User: The target is an anti-sigma factor antagonist from Streptomycetaceae: MHTLSVAITRQHDTVVLHPRGDVDHDSAPALTGVLEELDQSWRSLAVDLSSVPFMDSAGLHALLSLERRCRDRGVPLTLTGVGEQPGRLLELVGLAEFFTVAG

The starting binder is an antibody Fv: VH: EVQLVQSGAEVKKPGESLKISCKGSGYTSEYAQIGWVRQMPGKGLEWMGIILPGKSSIRYSPSFQGQVTISADKSITTAYLQWSSLKASDTAMYYCARLDISPPIYTWHWGQGTLVTVSS VL: DIVMTQTPLSSPVTLGQPASISCRSSQSLVFAENLTPLYWLQQRPGQPPRLLIYEASNRFSGVPDRFSGSGAGTDFTLKISRVEAEDVGVYYCMQTLQYPHTFGGGTKVEIK

Structure prediction before any mutation:
């Protein structure tokens, strides 16, 4: 039981995931599970975190899982709209410069 | 179980260079940060600096900036600590430590230590 | 830098009696509602540091249940309910909230 929703938008070869709500132990599977709904035509993935006010360790693991899936396919993953708390979590664990973050 | 294995003890003279290593085994993650900690004889623990995954950024503690070089191989499975010119005051035990970020926990794991003795 | 202050510096304890070690940070270590990056380490004589407690209060795997951590914000405590001979050593608190990471000065536990 969780309040996370994940909207998907596509422009050409780019898929953008728009999670809204906290990404935590209860909700993280909803974020990672979205890739199972996509065909294989996409060539870039972005995750817009602008509506994610909070992440815990499970949320972090979900982002790493997405990154690994993209890396295995040879496509880039980009994070956008990283809020204060998720950004501080990335700093805390030493991953702030690991992810590609766009403007 | 995460294991960190450090290179063996060193006996050196002032002015000599040295590079010691810390190799991770077991759970190895390109996502982990790895750092070095100094313990001078009879003293407490002090962080020297940490190397971060991705662009391999290094965050030195201020008193160690410019005093040592921290580096790692590309996968950050082996981290290094090196001096271009050792001083007697560098005599200490050096530990490496690595952050494990497997959910739901954030735990730090320690190497066995490398004793560096610098004397004439 | 976040300063970590441990008391006492030395804690001689009769075998089987409790020990209590305090760690105070110069600023709050609360990162998020349920995350405080405060760690307790044990260093037995001649050995490397060993993780005992992570995130202020969680016992690491294989650590005996006589060890417990508590506290929040700036004040933290490590307790050993019944000290055993193998518990002799120096105990450190450590914060990783921000760089540089810092340790407390250490507390020596010894049998009297």
């Amino acid at each position: 039981m969780h309040t996370l929703s994940v909207a998907i938008t596509r422009q050409h070869d780019t898929v953008v995931l728009h999670p809204r709500g906290d990404v935590d132990h209860d909700s993280a599977p909803a974020l990672t599970g979205v890739l199972e709904e996509l065909d294989q035509s996409w060539r870039s993935l972005a995750v817009d975190l602008s509506s994610v006010p909070f992440m815990d360790s499970a949320g972090l693991h979900a982002l790493l899982s997405l990154e690994r899936r993209c890396r295995d396919r040879g496509v880039p993953l980009t994070l956008t709209g990283v809020g204060e708390q998720p950004g501080r979590l990335l700093e805390l664990v030493g991953l702030a410069e690991f992810f590609t973050v766009a403007g | 179980e995460v294991q960190l294995v450090q290179s063996g003890a060193e006996v050196k003279k002032p002015g000599e260079s040295l590079k010691i290593s810390c190799k991770g085994s077991g759970y190895t993650s390109e996502y982990a940060q790895i750092g070095w900690v100094r313990q001078m004889p009879g003293k407490g623990l002090e962080w020297m600096g940490i190397i971060l995954p991705g662009k391999s950024s290094i965050r030195y503690s201020p008193s160690f900036q410019g005093q040592v070089t921290i580096s790692a191989d590309k996968s950050i499975t082996t981290a290094y600590l090196q001096w271009s010119s050792l001083k007697a005051s560098d005599t200490a035990m050096y530990y490496c430590a690595r952050l494990d970020i497997s959910p739901p926990i954030y735990t730090w794991h320690w190497g066995q230590g490398t004793l560096v003795t610098v004397s004439s | 830098d976040i300063v970590m202050t441990q008391t006492p510096l030395s804690s001689p304890v009769t075998l089987g009696q409790p020990a209590s070690i305090s760690c105070r940070s110069s600023q709050s270590l609360v990162f998020a509602e349920n995350l405080t990056p405060l760690y307790w380490l044990q260093q037995r004589p001649g050995q490397p540091p060993r993780l005992l407690i992570y995130e202020a209060s969680n016992r690491f795997s294989g650590v005996p249940d006589r060890f417990s951590g508590s506290g929040a914000g700036t004040d933290f405590t490590l307790k050993i309910s019944r000290v055993e001979a193998e518990d002799v050593g120096v105990y450190y608190c450590m914060q990783t909230l921000q760089y540089p990471h810092t340790f407390g000065g250490g507390t020596k536990v010894e049998i009297k």

Where do they meet?

Expert: The site is mostly helical. With each chain numbered sequentially, CDR-H3 lies against target S57, H61, L89 and V93, while CDR-L1 covers target R88, L89 and L92. CDR-H1 reaches target L64, R71 and F98, and CDR-H2 meets the target loop around G94, L95 and E97. All structures and outcomes here are computed predictions, with no experiment to confirm them.

User: Is binding to the target enhanced by the VH P103R mutant?

Expert: No, predicted binding is essentially unaltered. VH P103, in CDR-H3, rests against target S57 and H61, whereas arginine only grazes H61. Losing that packing appears to cost little. The starting design remains the running best.

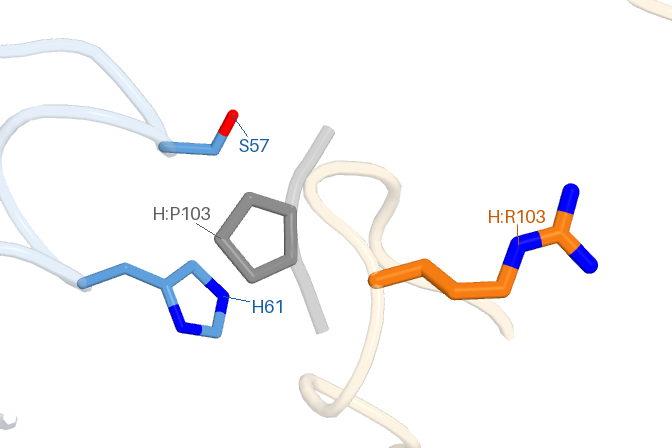
VH P103R beside target S57 and H61, with the old side chain gray, the new one orange and target residues blue. Each close-up shows one of several predicted models, with close polar atoms joined by dashes; the text counts only contacts that most of the models share.

User: Evaluate the effect of VL L35V on affinity for the target.

Expert: There is no discernible effect on predicted affinity. This CDR-L1 leucine sits against target L92, and the shorter valine makes no lasting contact. VL F31 and VL P37 also cover that target leucine, which may make the contact dispensable. The substitution is not kept.

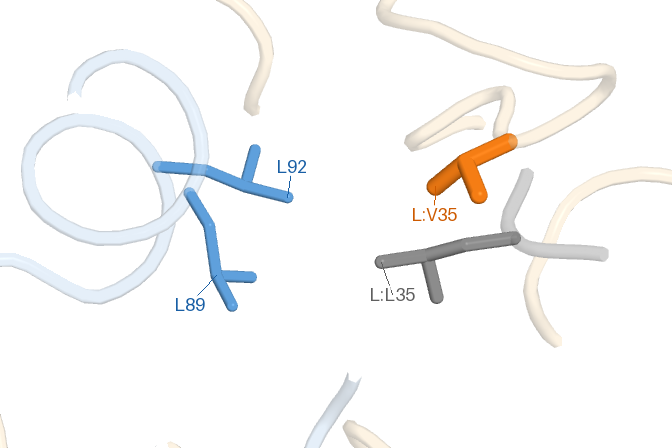
VL L35V with target L89 and L92.

User: Explain how VH I101V changes binding.

Expert: It leaves predicted binding as is. Trimming a methyl group from this CDR-H3 residue removes its contact with target V93. Nearby, VH P104 and VH Y106 lose hydrogen bonds to target S57, while VH I105 settles against that serine. These shifts may offset one another, and isoleucine stays.

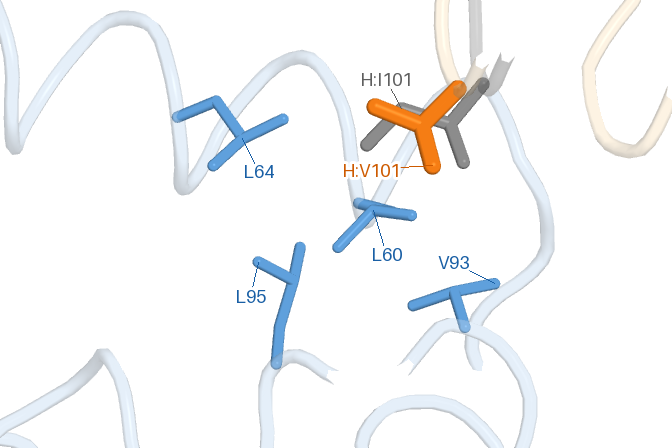
VH I101V with target L60, L64, V93 and L95.

User: Hypothetically, would VH P103F make this binder worse or better?

Expert: Neither, according to the prediction. Phenylalanine keeps proline's contacts with target S57 and H61, extends to target H25 and A58, and forms a backbone hydrogen bond to H61. However, VH Y106 loses its hydrogen bond to the backbone of target S57. The wider footprint brings no net gain, so proline stays.

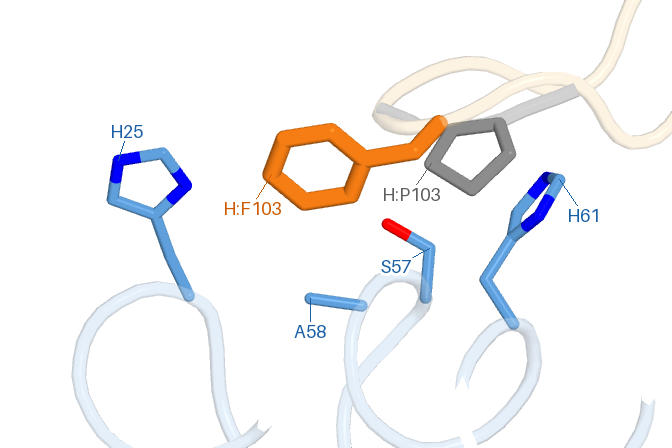
VH P103F with target H25, S57, A58 and H61.

User: Does VL Y99Q enhance binding?

Expert: No, modelled binding is essentially unaltered. This CDR-L3 tyrosine only brushes target E91 and G94, and glutamine has no stable contact, so there is probably little to lose. The starting design is still the running best.

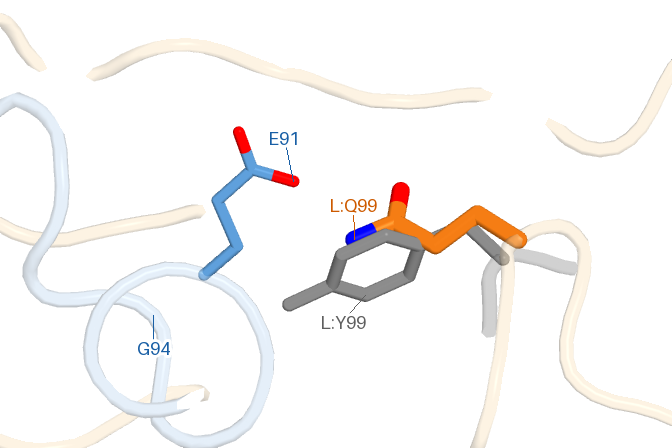
VL Y99Q with target E91 and G94.

User: Evaluate the effect of VH I105G on affinity.

Expert: Predicted affinity increases greatly. Direct contacts do not explain it: isoleucine has no steady hold on the target, and glycine merely skims target S57. Removing a bulky, branched side chain may let CDR-H3 adopt a shape that fits better. This mutant becomes the running best.

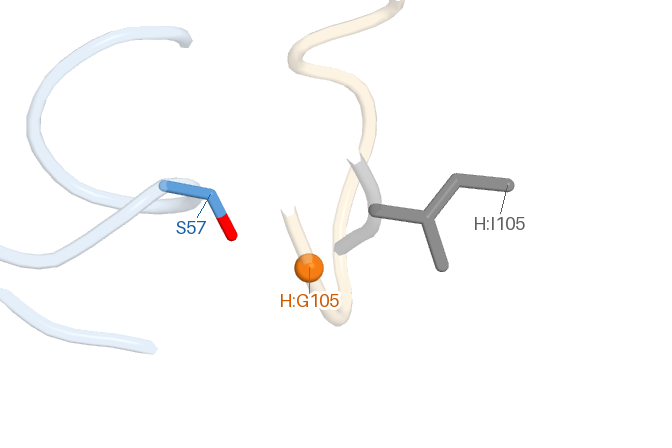
VH I105G with target S57.

User: Explain briefly how VH Y106I together with VL A32S changes binding.

Expert: The pair boosts predicted binding. In CDR-H3, VH Y106 lies against target S57, L60, L89 and V93 and hydrogen-bonds to that serine's backbone. Isoleucine retains only the packing against target S57. In CDR-L1, neither alanine nor serine at VL 32 engages the target steadily.

A more compact hydrophobic residue may seat CDR-H3 more easily, but the contacts offer no clear reason, and neither substitution can be credited alone. Both join the running best.

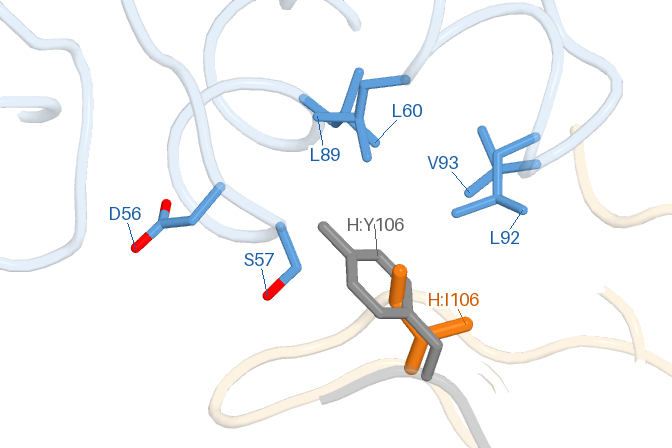
VH Y106I with target D56, S57, L60, L89, L92 and V93.

User: Would VH G105S with VL S32Y make binding worse or better?

Expert: Neither better nor worse, as modelled. Serine at VL 32 has no steady contact, whereas tyrosine lies along target E84, Q85 and R88 and hydrogen-bonds to E84. Serine at VH 105 skims target S57 much as glycine does. VH P104 gains a backbone hydrogen bond to target S57, while VL F31 loses one to target R88. Gains and losses may cancel, and neither substitution is carried forward.

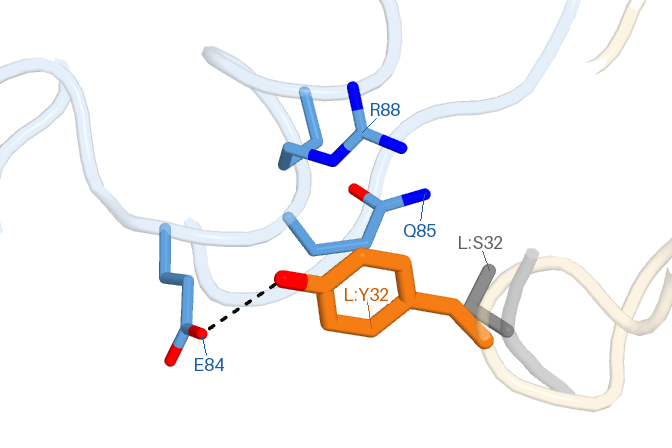
VL S32Y with target E84, Q85 and R88.

User: Is binding enhanced by the mutant combining VH S57W and VH I106R?

Expert: No, predicted binding is sharply diminished. In the running best, VH S57 in CDR-H2 hydrogen-bonds to target E97, and VH I106 rests on the target's own S57. The mutant cannot be placed reliably on the target, so its contacts are unknown.

Tryptophan replaces a small hydroxyl-bearing side chain with a large ring system, and arginine would bring a charge near target L89, L92 and V93. Either could be responsible, and both are dropped.

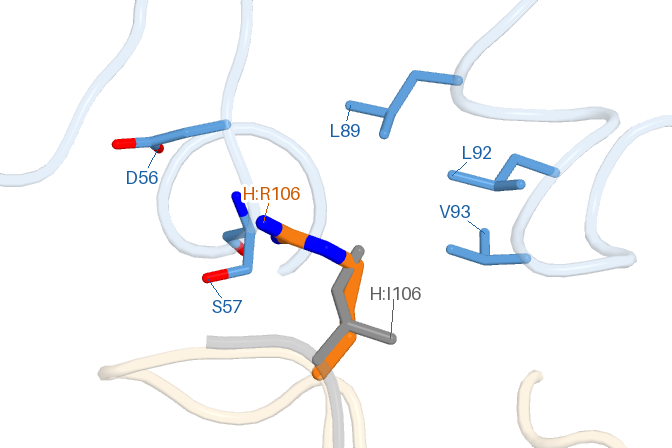
VH I106R, with the mutant laid onto the earlier design's pose, beside target D56, S57, L89, L92 and V93.

User: Evaluate the effect of VH S102A plus VH G105F on affinity.

Expert: Computed affinity decreases. Alanine gives up the light touch of VH S102 on target H61. Where glycine only skims target S57, phenylalanine makes a backbone hydrogen bond to it, and VH P104 gains one too. Those added bonds do not account for a decline. Bulk at VH 105 may hinder the loop, consistent with the gain on removing isoleucine, though the two substitutions are not separated here. The running best stands.

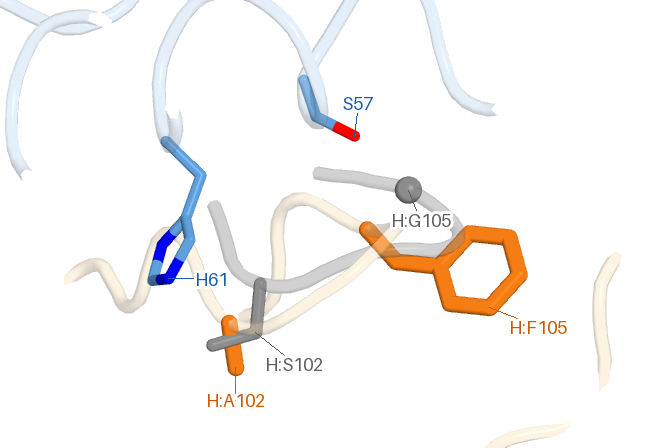
VH G105F and VH S102A with target S57 and H61.

User: How does VH I106S change binding?

Expert: It erodes predicted binding. Isoleucine's packing against target S57 disappears, and serine only just reaches target V93, although VH P104 gains a backbone hydrogen bond to target S57. Serine is probably too small and polar for this largely hydrophobic spot. Isoleucine is retained.

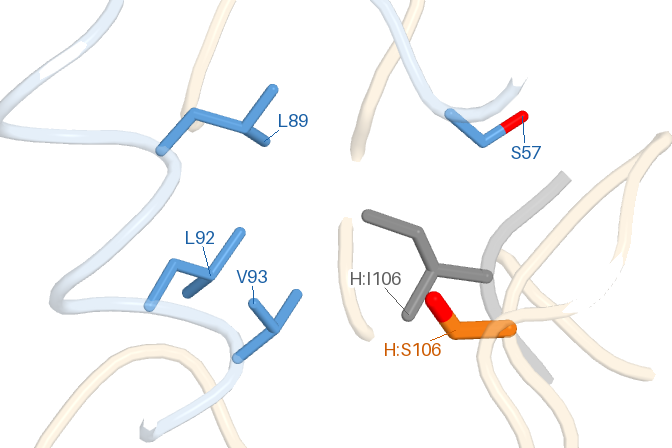
VH I106S with target S57, L89, L92 and V93.

User: Hypothetically, would VH S102D with VL S32N make the binder worse or better?

Expert: Neither, by prediction. Aspartate turns the faint contact of VH S102 with target H61 into a hydrogen bond. Asparagine at VL 32 brushes target F54 and Q85, where serine has no steady partner. The new bond may only repay the cost of pulling water away from a carboxylate. Neither substitution is kept.

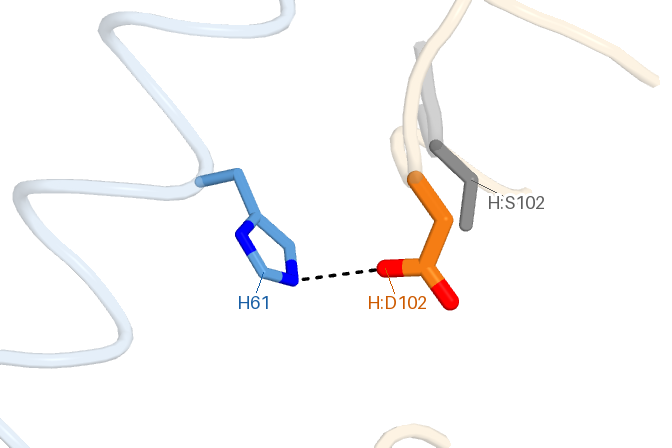
VH S102D with target H61.

User: Is binding enhanced by VH P53F?

Expert: No, it is predicted to be diminished. This CDR-H2 proline lightly touches target G94, L95, E97 and F98, while phenylalanine finds no stable contact. VH Y31 gains packing against target L95, and VH L52 against target G94, but the salt bridge from VH E30 to target R71 is lost. Replacing a compact, rigid residue with a large ring may shift both CDR-H2 and CDR-H1. Proline stays.

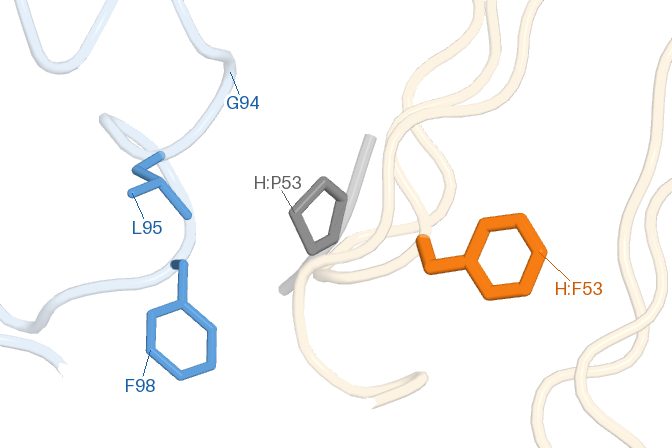
VH P53F with target G94, L95 and F98.

User: Evaluate the effect of VL L35F on affinity.

Expert: No effect on computed affinity is discernible. In the running best, the leucine only grazes target L89 and L92, and phenylalanine sits more firmly on L92. Since valine also makes no difference, the position seems tolerant of hydrophobic side chains of varied size. The running best is unchanged.

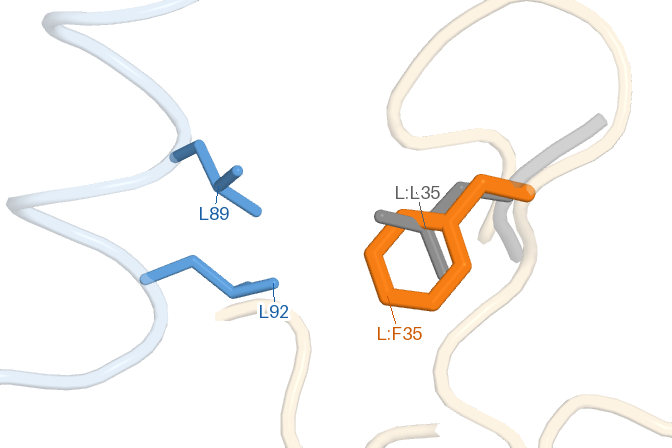
VL L35F with target L89 and L92.

User: Explain briefly how VH P104D changes binding.

Expert: It boosts predicted binding greatly. This CDR-H3 proline makes only glancing contact with target S57, and aspartate does little more, brushing target H25 and S57. The clearer change is in its neighbours: VH S102 and VH G105 both gain backbone hydrogen bonds to target S57. Releasing proline's ring constraint plausibly lets the loop close around that serine, though aspartate's own chemistry may contribute. This mutant becomes the running best.

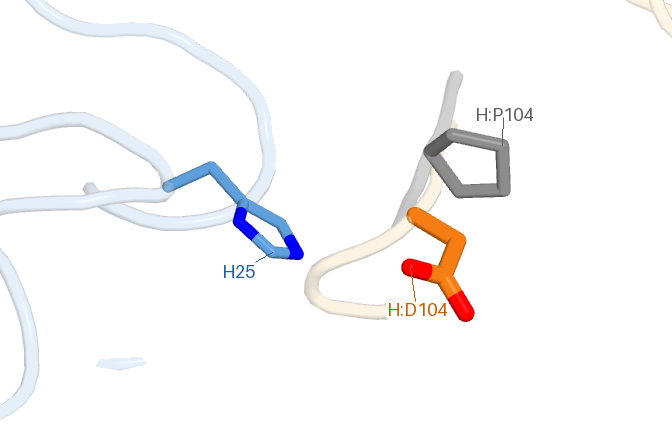
VH P104D with target H25.

User: Which design is best overall?

Expert: It is the one carrying VH P104D, VH I105G, VH Y106I and VL A32S: VH: EVQLVQSGAEVKKPGESLKISCKGSGYTSEYAQIGWVRQMPGKGLEWMGIILPGKSSIRYSPSFQGQVTISADKSITTAYLQWSSLKASDTAMYYCARLDISPDGITWHWGQGTLVTVSS VL: DIVMTQTPLSSPVTLGQPASISCRSSQSLVFSENLTPLYWLQQRPGQPPRLLIYEASNRFSGVPDRFSGSGAGTDFTLKISRVEAEDVGVYYCMQTLQYPHTFGGGTKVEIK

It is predicted to bind far better than the starting design, and its interface is modelled with confidence.

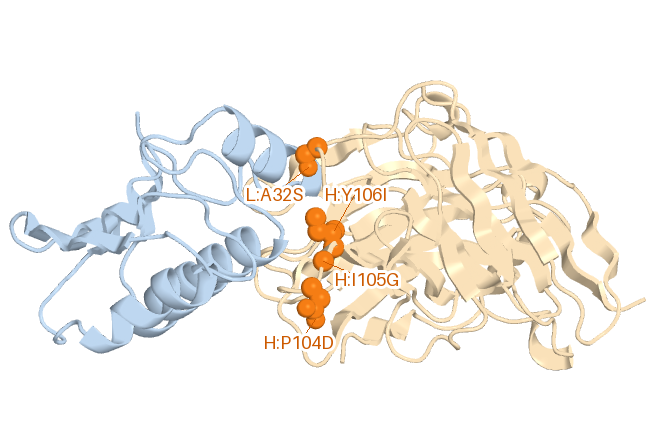
The whole final complex, with the target pale blue, the binder pale orange and side chains that differ from the start as orange spheres.

User: What does this target want from a binder?

Expert: The predictions favor hydrophobic cover for its helices. VH I101 lies against target L60, H61, L64 and V93, with VH L99 and VH I106 also meeting that valine. Aromatic rings flank them: VH Y31 on target L64 and F98, and VL F31 on target R88, L89 and L92. Polar links join VH E30 to target R71, VH Q33 to the backbone of target V93, and VH S57 to target E97, though none is tested alone.

The largest predicted gains come from CDR-H3 near target S57, apparently through backbone fit. They favor aspartate over proline at VH 104 and glycine at VH 105, where serine is tolerated in a paired mutant. A medium-sized hydrophobic residue seems to suit VH 106, and proline suits VH 53, against target G94 and F98.

The predictions argue against serine at VH 106, phenylalanine at VH 53, the pairing of VH S57W with VH I106R, and probably any bulky residue at VH 105. Extra side-chain contacts at VH 102, VH 103, VL 32 and VL 35 bring no predicted gain in these mutants, so a larger footprint alone is a poor guide.